# Mutating a minibinder against a Sporocytophaga RNA-binding protein

The target was an RNA-binding protein from Sporocytophaga, possibly a single domain of it.

Target sequence: MYKKPEKIKTPTSRNSDVASLKDCIDDLINVYKLRGRLSEAEITGNWEKIMGKTISSRTEEIYFKDKKLFIKINSAPLKNELSFSKNKIIEKINEAVKSDVVSEIIFL

Starting binder sequence: SEMEKVIKKLRKFAEKFEEFRPLLRDMARIAEFLLKLKLSKEELEEIDKMLDELEEVVMVRVKKNEEVDKIMKKAFKVMKKYIKEQMEAQ

Backbone model:
């Protein structure tokens, strides 16, 4: 007479499934953080192409910190002019990389 | 349910939009895990925070496609609503 096997109690897979959920989310976060850093590098690496020679030749430093773009301009008249056009400059930069990478510009 | 509808739409749009296919499929997997797992209040709070961070980094990329932008916004809204409901049931 054949007897049905008893259900064998296995180690809980719930902790493995919860870890898989967290890993999936975390992996996706890290992929898109890397893409964000690549977009930032594209902006700084193509600064002359995006803003032109006049601005790029007077840009002493350009870098990202905490999603803010810091730009050191070595011409006080040009820095003042650009400071009045921050929103327009942000739109131009973000359009060039087709992403909302820059939310704020700080002129140094 | 709203979650099941969002999962189906995410997978449908993954077939349609090759550029966003890995993202849309992973979003669908996350939503499926949320439905499948009975999560504690602490686990739900942690996942909610992780979803906030995920939303911040991915939504920058999907804005260029209006259809993907809309379904992604909907997916985050529905998942966060689901998490809130699950926490309140405890």
């Amino acid at each position: 007479m054949y007897k049905k096997p008893e259900k064998i109690k296995t180690p809980t897979s719930r902790n493995s499934d919860v870890a898989s959920l967290k890993d999936c989310i975390d992996d996706l976060i890290n992929v898109y953080k890397l893409r964000g850093r690549l977009s930032e590098a594209e902006i700084t690496g193509n600064w002359e192409k995006i803003m032109g020679k006049t601005i790029s030749s007077r840009t002493e430093e350009i870098y990202f910190k905490d999603k803010k773009l810091f730009i050191k301009i070595n011409s006080a008249p040009l820095k003042n002019e650009l400071s009045f056009s921050k929103n327009k400059i942000i739109e131009k930069i973000n359009e060039a990389v087709k992403s909302d990478v820059v939310s704020e510009i700080i002129f140094l | 349910s709203e979650m099941e509808k969002v999962i189906k739409k995410l997978r449908k749009f993954a077939e349609k939009f090759e550029e966003f296919r890995p993202l849309l499929r992973d979003m669908a997997r996350i939503a499926e895990f949320l439905l499948k797992l009975k999560l504690s209040k602490e686990e739900l709070e942690e996942i909610d925070k992780m979803l906030d961070e995920l939303e911040e980094v991915v939504m920058v990329r999907v804005k260029k496609n209006e259809e993907v932008d809309k379904i992604m916004k909907k997916a985050f809204k529905v998942m966060k609503k689901y998490i809130k409901e699950q926490m309140e049931a405890q």

Every verdict on binding came from a predicted score for the interface, and the structures were likewise computed, not measured.

## 1. Glu53Gly + Val58Pro

In the binder's third helix, Glu53 touched target Ile29 and formed a salt bridge with target Lys33, while Val58 rested against target Tyr32. The design was expected to be a weaker binder than the start, which remained the baseline. The model could not place it confidently. Glycine and proline both tend to destabilize helices, which may have compounded the loss of the acid.

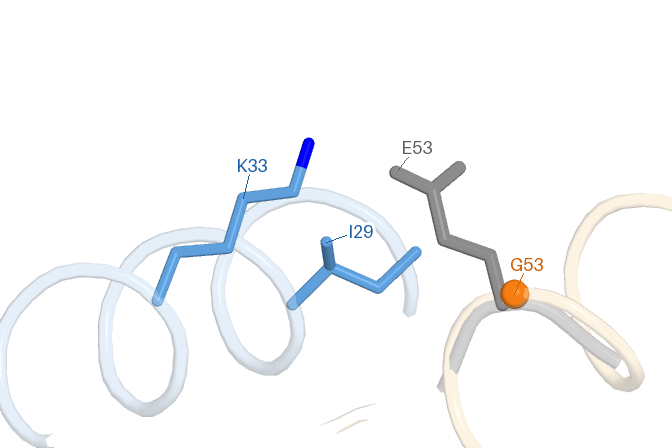
Glu53Gly overlaid on the baseline pose near target Ile29 and Lys33, with the old residue gray, the new one orange and target residues blue. Only one of the repeated predictions is pictured each time, with dashes for its possible hydrogen bonds; the text goes by what most predictions agree on, which may be fewer bonds.

## 2. Glu46Leu + Glu53Asp

Binder Glu46 and Glu53 formed salt bridges with target Lys22 and Lys33, respectively. Changing both was predicted to be very harmful, and no reliable binding arrangement emerged. Leucine cannot pair with a charge, and aspartate has less reach than glutamate, so both bridges may have suffered.

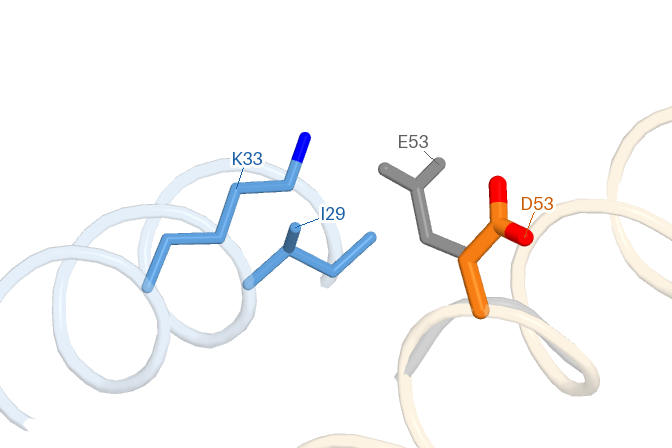
Glu53Asp superimposed on the baseline pose, beside target Ile29 and Lys33.

## 3. Phe17His + Arg61Glu

Binder loop residue Phe17 had no consistent target contact. Arg61, in the third helix, lay against target Tyr32 and Arg35 and hydrogen-bonded to Ser39 and the Arg35 backbone. This design was superior by the score and became the baseline.

Glu61 still touched target Tyr32, and now formed a salt bridge with Arg35 and a hydrogen bond to Ser99, although binder Glu56 lost its bridge to target Lys67. Turning like charges into an attractive pair probably helped, but a contribution from His17 could not be excluded.

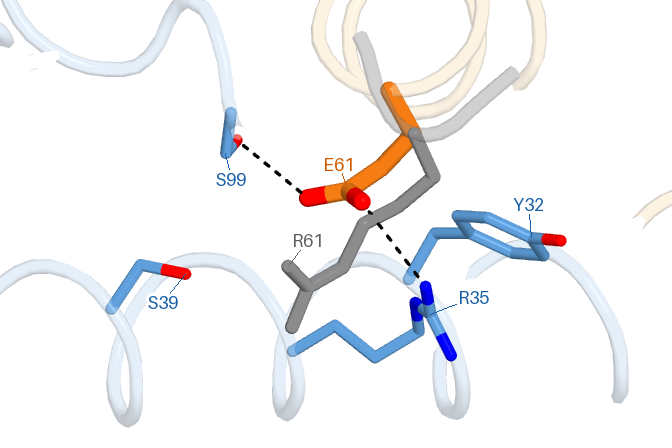
Arg61Glu among target Tyr32, Arg35, Ser39 and Ser99.

## 4. Lys36Gln + Glu46Gln

Lys36, in the binder's second helix, paired with target Asp17, and binder Glu46 with target Lys22. The mutations were predicted to be harmless but offered no gain, so the baseline stood. Gln36 had no stable contact, and binder Phe33 lost touch with target Asp17 and Ser20. Gln46 hydrogen-bonded to target Lys22, perhaps substituting for the salt bridge as leucine could not.

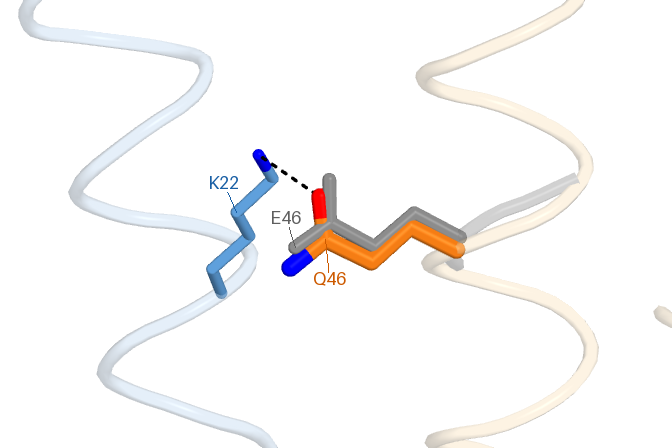
Glu46Gln next to target Lys22.

## 5. Ile30Val + Glu53Arg

Ile30, in the binder's second helix, sat on target Leu21, Cys24 and Ile25, while binder Glu53 paired with target Lys33. These mutations were expected to reduce affinity. Val30 kept the same partners, though binder Phe33 left target Ser20. Arg53 put a positive charge near target Lys33, making repulsion the more obvious suspect.

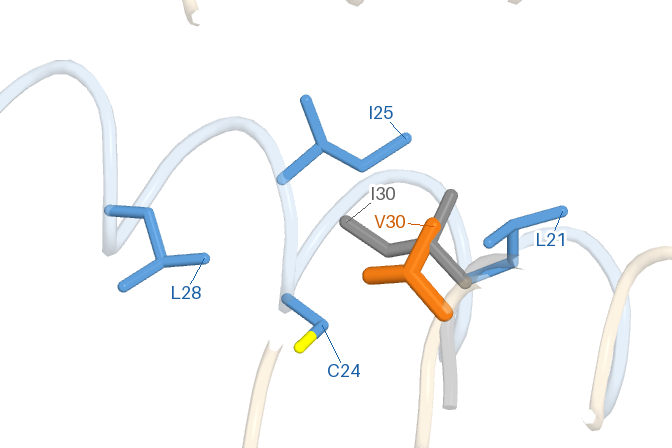
Ile30Val with target Leu21, Cys24, Ile25 and Leu28.

## 6. Ile30Phe + Val60Tyr

Binder Ile30 touched target Leu21, Cys24 and Ile25. Val60, late in the third helix, contacted target Asp100 and Val101 and shared a backbone hydrogen bond with Asp100. By the model, the design was far less likely to bind. It had no dependable pose, possibly because one or both aromatic rings were too bulky for these sites.

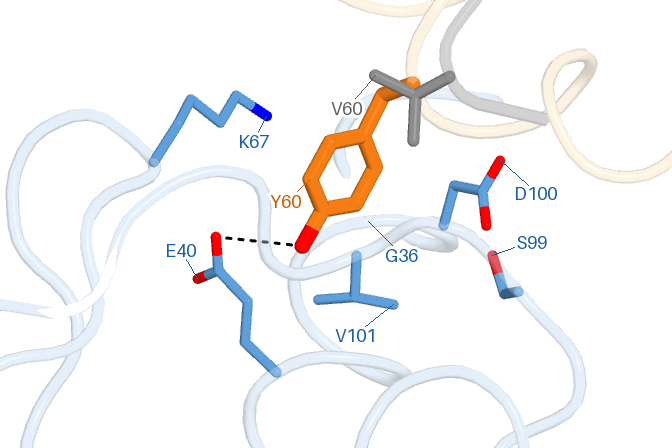
Val60Tyr with target residues including Lys67, Asp100 and Val101.

## 7. Leu39Trp + Leu54Ile

Binder loop residue Leu39 only grazed target Arg14, Val18 and Leu21, whereas Leu54, in the third helix, nestled against target Ile25, Leu28 and Ile29. The result was markedly inferior by the score, and its placement was uncertain. Tryptophan may have crowded the loop, and isoleucine, which branches close to the backbone, may have suited the helix less well than leucine.

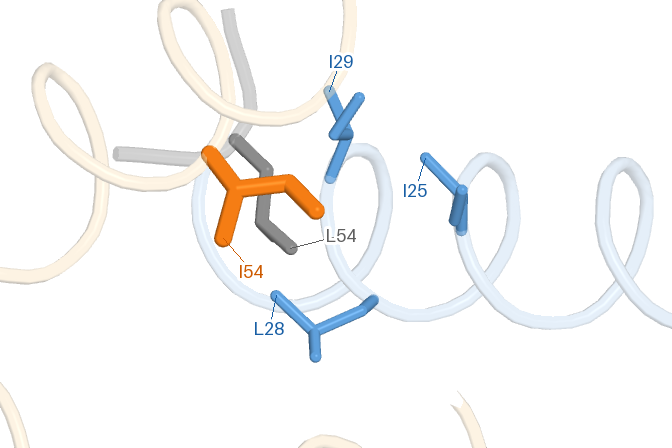
Leu54Ile beside target Ile25, Leu28 and Ile29.

## 8. Met50Ala + Glu53Gln

Met50, in the binder's third helix, stretched across target Lys22, Ile25 and Asp26, and Glu53 met target Ile29 and Lys33. This design was expected to be a much weaker binder. Ala50 reached only target Ile25, while Gln53 kept target Ile29 but lost the salt bridge. Giving up packing and charge pairing on neighboring helical turns was the likely cost.

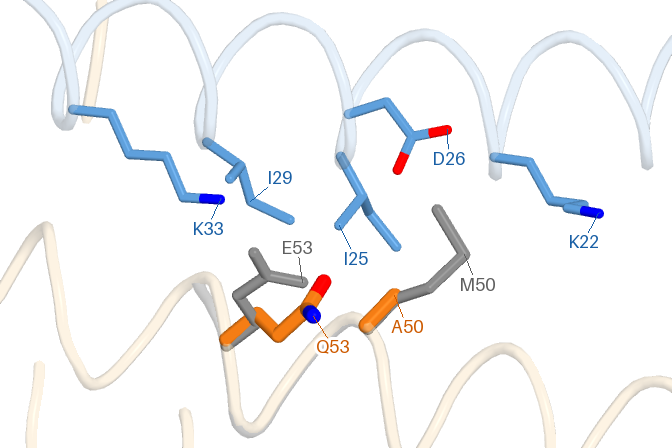
Met50Ala + Glu53Gln with target Lys22, Ile25, Asp26, Ile29 and Lys33.

## 9. Asp26Gly + Leu54Asn

The binder's Asp26, in its second helix, leaned on target Cys24 and Leu28, and its Leu54 on target Ile25, Leu28 and Ile29. The pair was predicted to be highly damaging, with no convincing complex to inspect. Asparagine would bring a polar amide into a greasy patch, while glycine would remove packing and might loosen the helix.

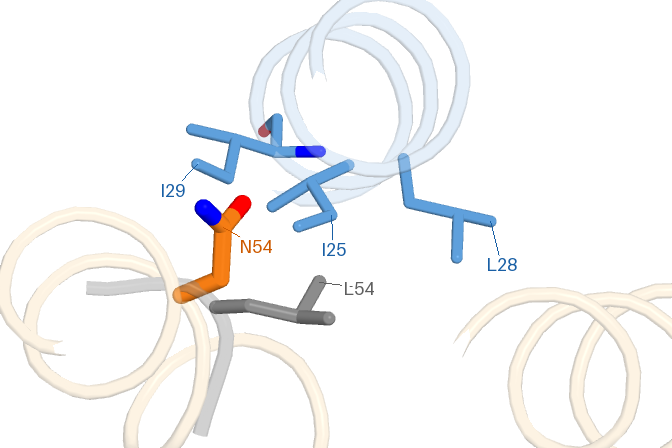
Leu54Asn overlaid on the baseline pose, near target Ile25, Leu28 and Ile29.

## 10. Val57Ile + Val60His

In the binder's third helix, Val57 touched target Tyr32, and Val60 met target Asp100 and Val101. By the score, this design was inferior to the baseline. Ile57 additionally reached target Ile29 and Lys33, but His60 only brushed the target and lost the backbone hydrogen bond. Among other shifts, binder Lys63 stopped packing against target Asp100, and binder Lys36 lost its salt bridge. A looser fit around target Asp100 may have outweighed the gains.

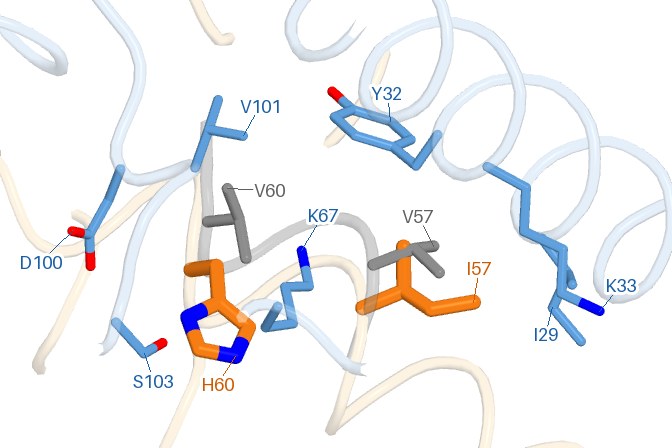
Val57Ile + Val60His with target residues including Ile29, Tyr32, Lys33 and Asp100.

## 11. Phe33Arg + Leu54Ile

Phe33, in the binder's second helix, covered target Asp17, Ser20 and Leu21, while Leu54 sat on target Ile25, Leu28 and Ile29. The model rated this design less likely to bind. Arg33 hydrogen-bonded to target Ser20 and kept Leu21, but binder Asp26, Ile30 and Lys36 lost contacts even as Leu37 and Glu43 gained some. Ile54 retained its partners, so a disturbed second helix seemed plausible, without clearing isoleucine of blame.

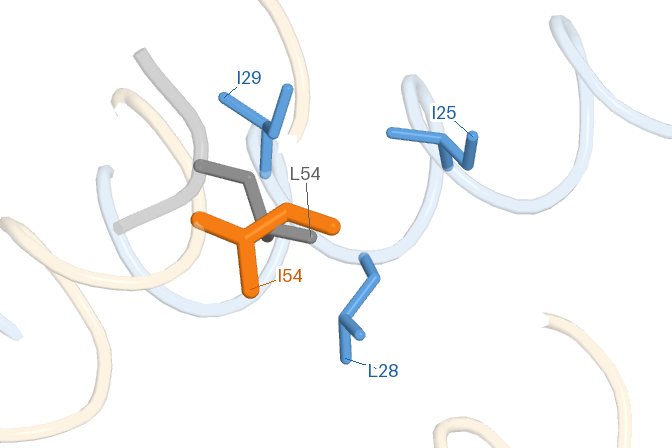
Leu54Ile against target Ile25, Leu28 and Ile29.

## 12. Lys36Ala + Met50Phe

Binder Lys36 bridged to target Asp17, and Met50 lay across target Lys22, Ile25 and Asp26. The mutations were expected to reduce affinity sharply, and the model settled on no trustworthy pose. Since losing the Lys36 bridge had been tolerated in design 4, suspicion fell mainly on the rigid ring replacing flexible methionine.

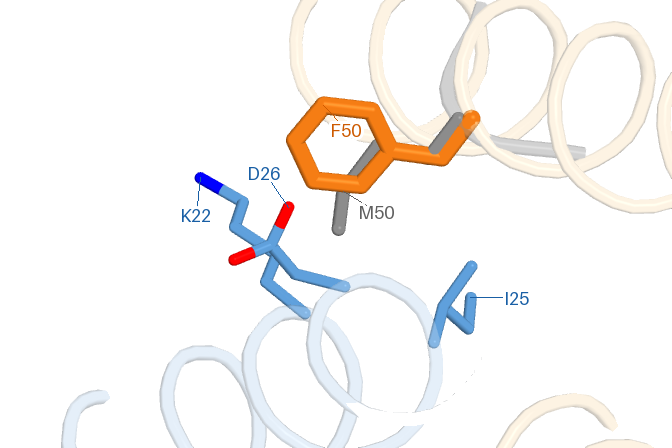
Met50Phe with target Lys22, Ile25 and Asp26.

## 13. Phe33Met + Lys64Tyr

Binder Phe33 contacted target Asp17, Ser20 and Leu21. Lys64, in the loop after the third helix, hydrogen-bonded to the backbone of target Lys98. The combination was predicted to be helpful, and both mutations joined the baseline.

Tyr64 spread over target Asn94, Glu95, Lys98 and Ser99, while Met33 settled against target Leu21 and Cys24. Binder Leu37 and Glu43 picked up target Leu21 and Val18, respectively, and binder Lys36 lost its bridge. Improved packing at either site could have explained the gain.

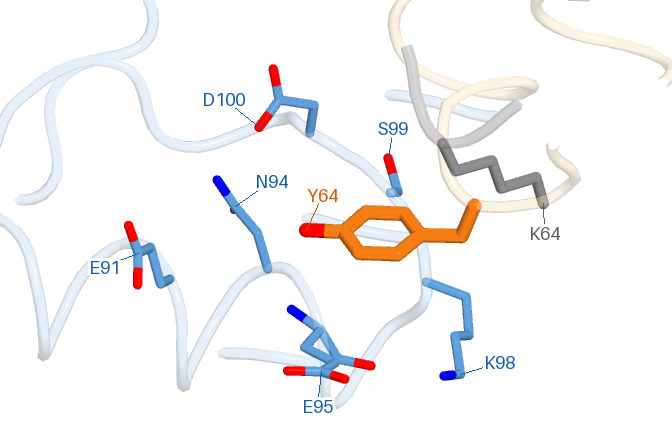
Lys64Tyr with target residues including Asn94, Glu95, Lys98 and Ser99.

## 14. Glu61Val + Lys63Asp

Binder Glu61 touched target Tyr32 and Arg35 and hydrogen-bonded to Ser99. Lys63, ending the third helix, formed a salt bridge with target Asp100. The design was far inferior by the score. Val61 kept the packing without the hydrogen bond, Asp63 faced the like-charged target Asp100, and binder Tyr64 lost target Asn94 and Ser99. Repulsion and lost polar bonds probably outweighed extra packing by binder Val57.

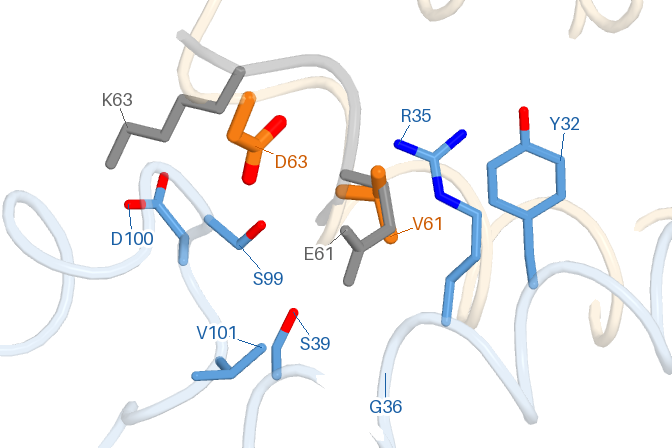
Glu61Val + Lys63Asp near target Tyr32, Arg35, Ser99 and Asp100.

## 15. Tyr64Arg + Gln86Met

Binder Tyr64 lay on target Asn94, Glu95, Lys98 and Ser99, while Gln86, in the fourth helix, had no lasting target contact. A weaker binder was expected from this pair. Arg64 nevertheless formed salt bridges with target Glu95 and Asp100 and a hydrogen bond to the Asn94 backbone, while Met86 stayed off the interface. Binder Lys63 lost its own bridge to target Asp100, and binder Leu51 left target Ile25. Arginine may have competed with its neighbor while giving up the ring's packing.

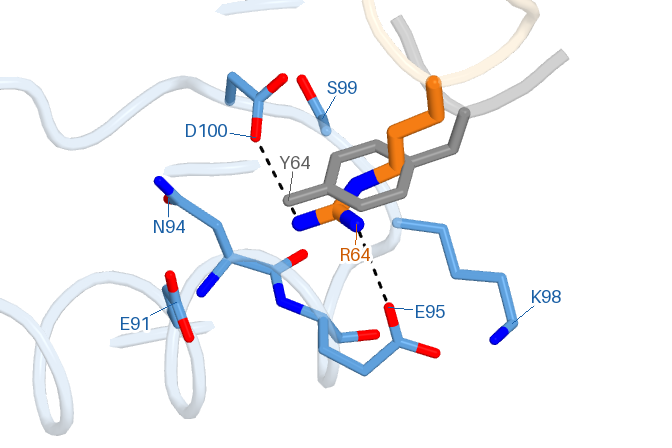
Tyr64Arg near target Asn94, Glu95, Lys98 and Asp100.

## 16. Glu53Arg + Tyr64His

Binder Glu53 engaged target Ile29 and Lys33, and Tyr64 covered target Asn94, Glu95, Lys98 and Ser99. Replacing them was predicted to be harmful. Arg53 merely skimmed target Ile29, and His64 made only a hydrogen bond to the backbone of target Lys98. The missing salt bridge and reduced packing could each have contributed.

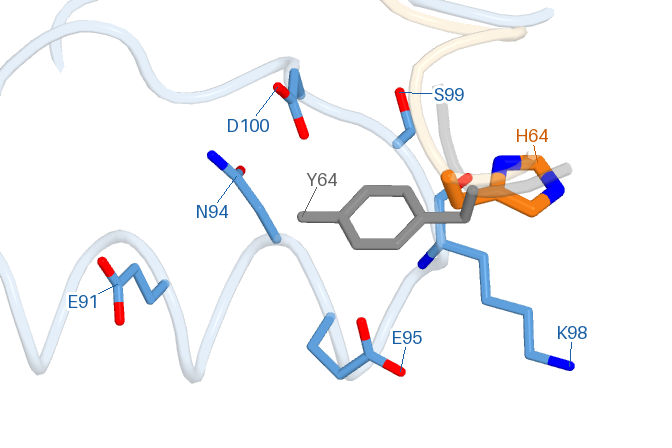
Tyr64His beside target Asn94, Glu95, Lys98 and Ser99.

## 17. Met27Gln + Lys36Asn

In the binder's second helix, Met27 lightly touched target Leu28, and Lys36 now sat near the like-charged target Lys9. The design was much less likely to bind, by the model, and could not be positioned reliably. Those marginal contacts did not explain so large a drop, though damage to the binder's own fold was one possibility.

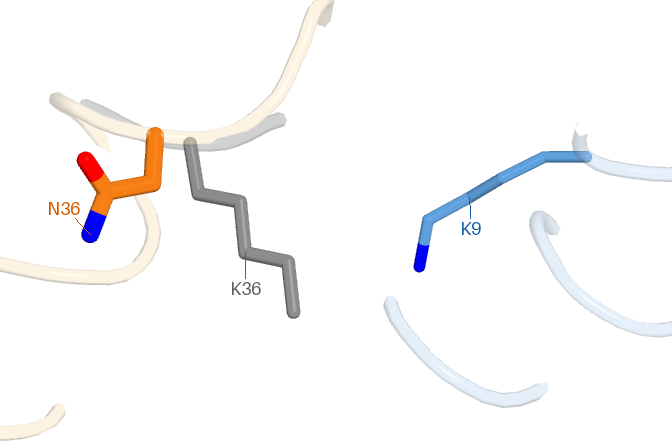
Lys36Asn superimposed on the baseline pose, with target Lys9.

## 18. Met50Lys + Val60Pro

Binder Met50 spanned target Lys22, Ile25 and Asp26, and Val60 adjoined target Asp100 and Val101. Together the mutations were expected to enhance affinity, and this design became the baseline.

Lys50 gave up target Ile25 but still lay along Lys22 and Asp26, adding a salt bridge to the latter. Pro60 kept the backbone hydrogen bond with target Asp100. Binder Val57 gained target Ile29 and Lys33, while binder Leu51 lost target Ile25. Lysine plausibly combined methionine's flexible reach with a useful charge, and compact proline may have been tolerated near the helix end, but neither was tested alone.

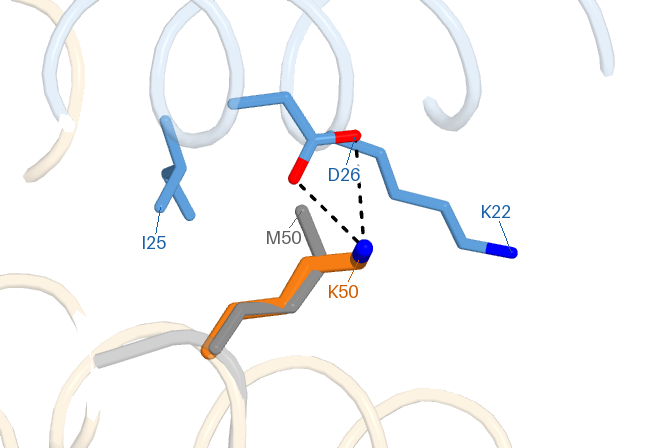
Met50Lys with target Lys22, Ile25 and Asp26.

## 19. Glu19Leu + Leu54Glu

Binder loop residue Glu19 formed a salt bridge with target Arg35, and Leu54 rested on target Ile25, Leu28 and Ile29. This design was expected to be a far weaker binder, and no credible pose was found. Both mutations probably mismatched their surroundings, offering a hydrocarbon to a charge and a charge to a hydrophobic patch.

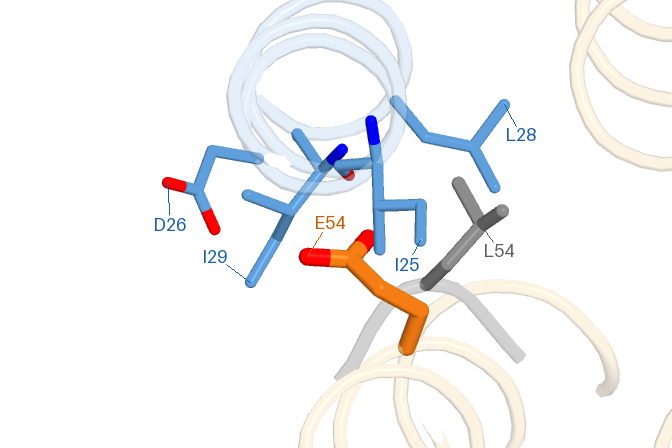
Leu54Glu overlaid on the baseline pose, near target Ile25, Asp26, Leu28 and Ile29.

## What the predictions favored

Design 18 was the best overall, far superior to the start by the score and with a confidently predicted interface. It carried Phe17His + Phe33Met + Met50Lys + Val60Pro + Arg61Glu + Lys64Tyr.

Final binder sequence: SEMEKVIKKLRKFAEKHEEFRPLLRDMARIAEMLLKLKLSKEELEEIDKKLDELEEVVMPEVKYNEEVDKIMKKAFKVMKKYIKEQMEAQ

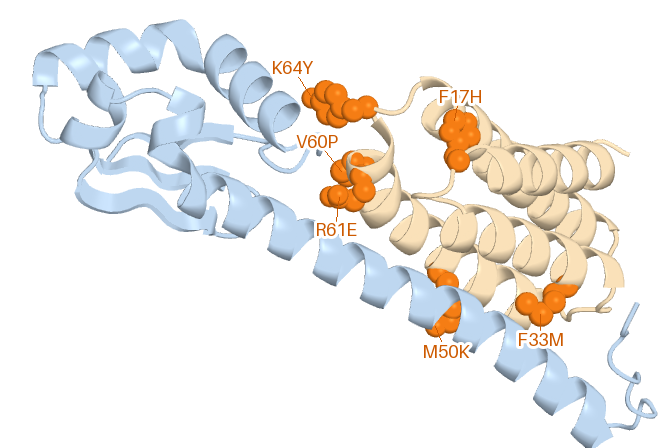
The final complex, with the target pale blue, the binder pale orange and side chains differing from the start as orange spheres.

Because mutations came in pairs, individual preferences remained inferences. The predictions favored a hydrophobic center, with binder Leu23, Ile30, Met33, Ile47, Leu54 and Val57 covering the target's helical stripe of Leu21, Cys24, Ile25, Leu28, Ile29 and Tyr32.

Around it they favored complementary charges: binder Lys50 and Lys63 opposite target Asp26 and Asp100, and binder Glu53 and Glu61 opposite target Lys33 and Arg35. The salt bridges from binder positions 36 and 46 appeared more dispensable. Near the target's Asp100 loop, the preferred binder had a compact residue at 60, preserving the backbone hydrogen bond, and tyrosine at 64 for broad packing.

On the binder, the predictions argued against replacing Glu53 or Leu54, especially with polar residues at 54, and against aromatic rings at 30, 50 or 60 or an acid at 63.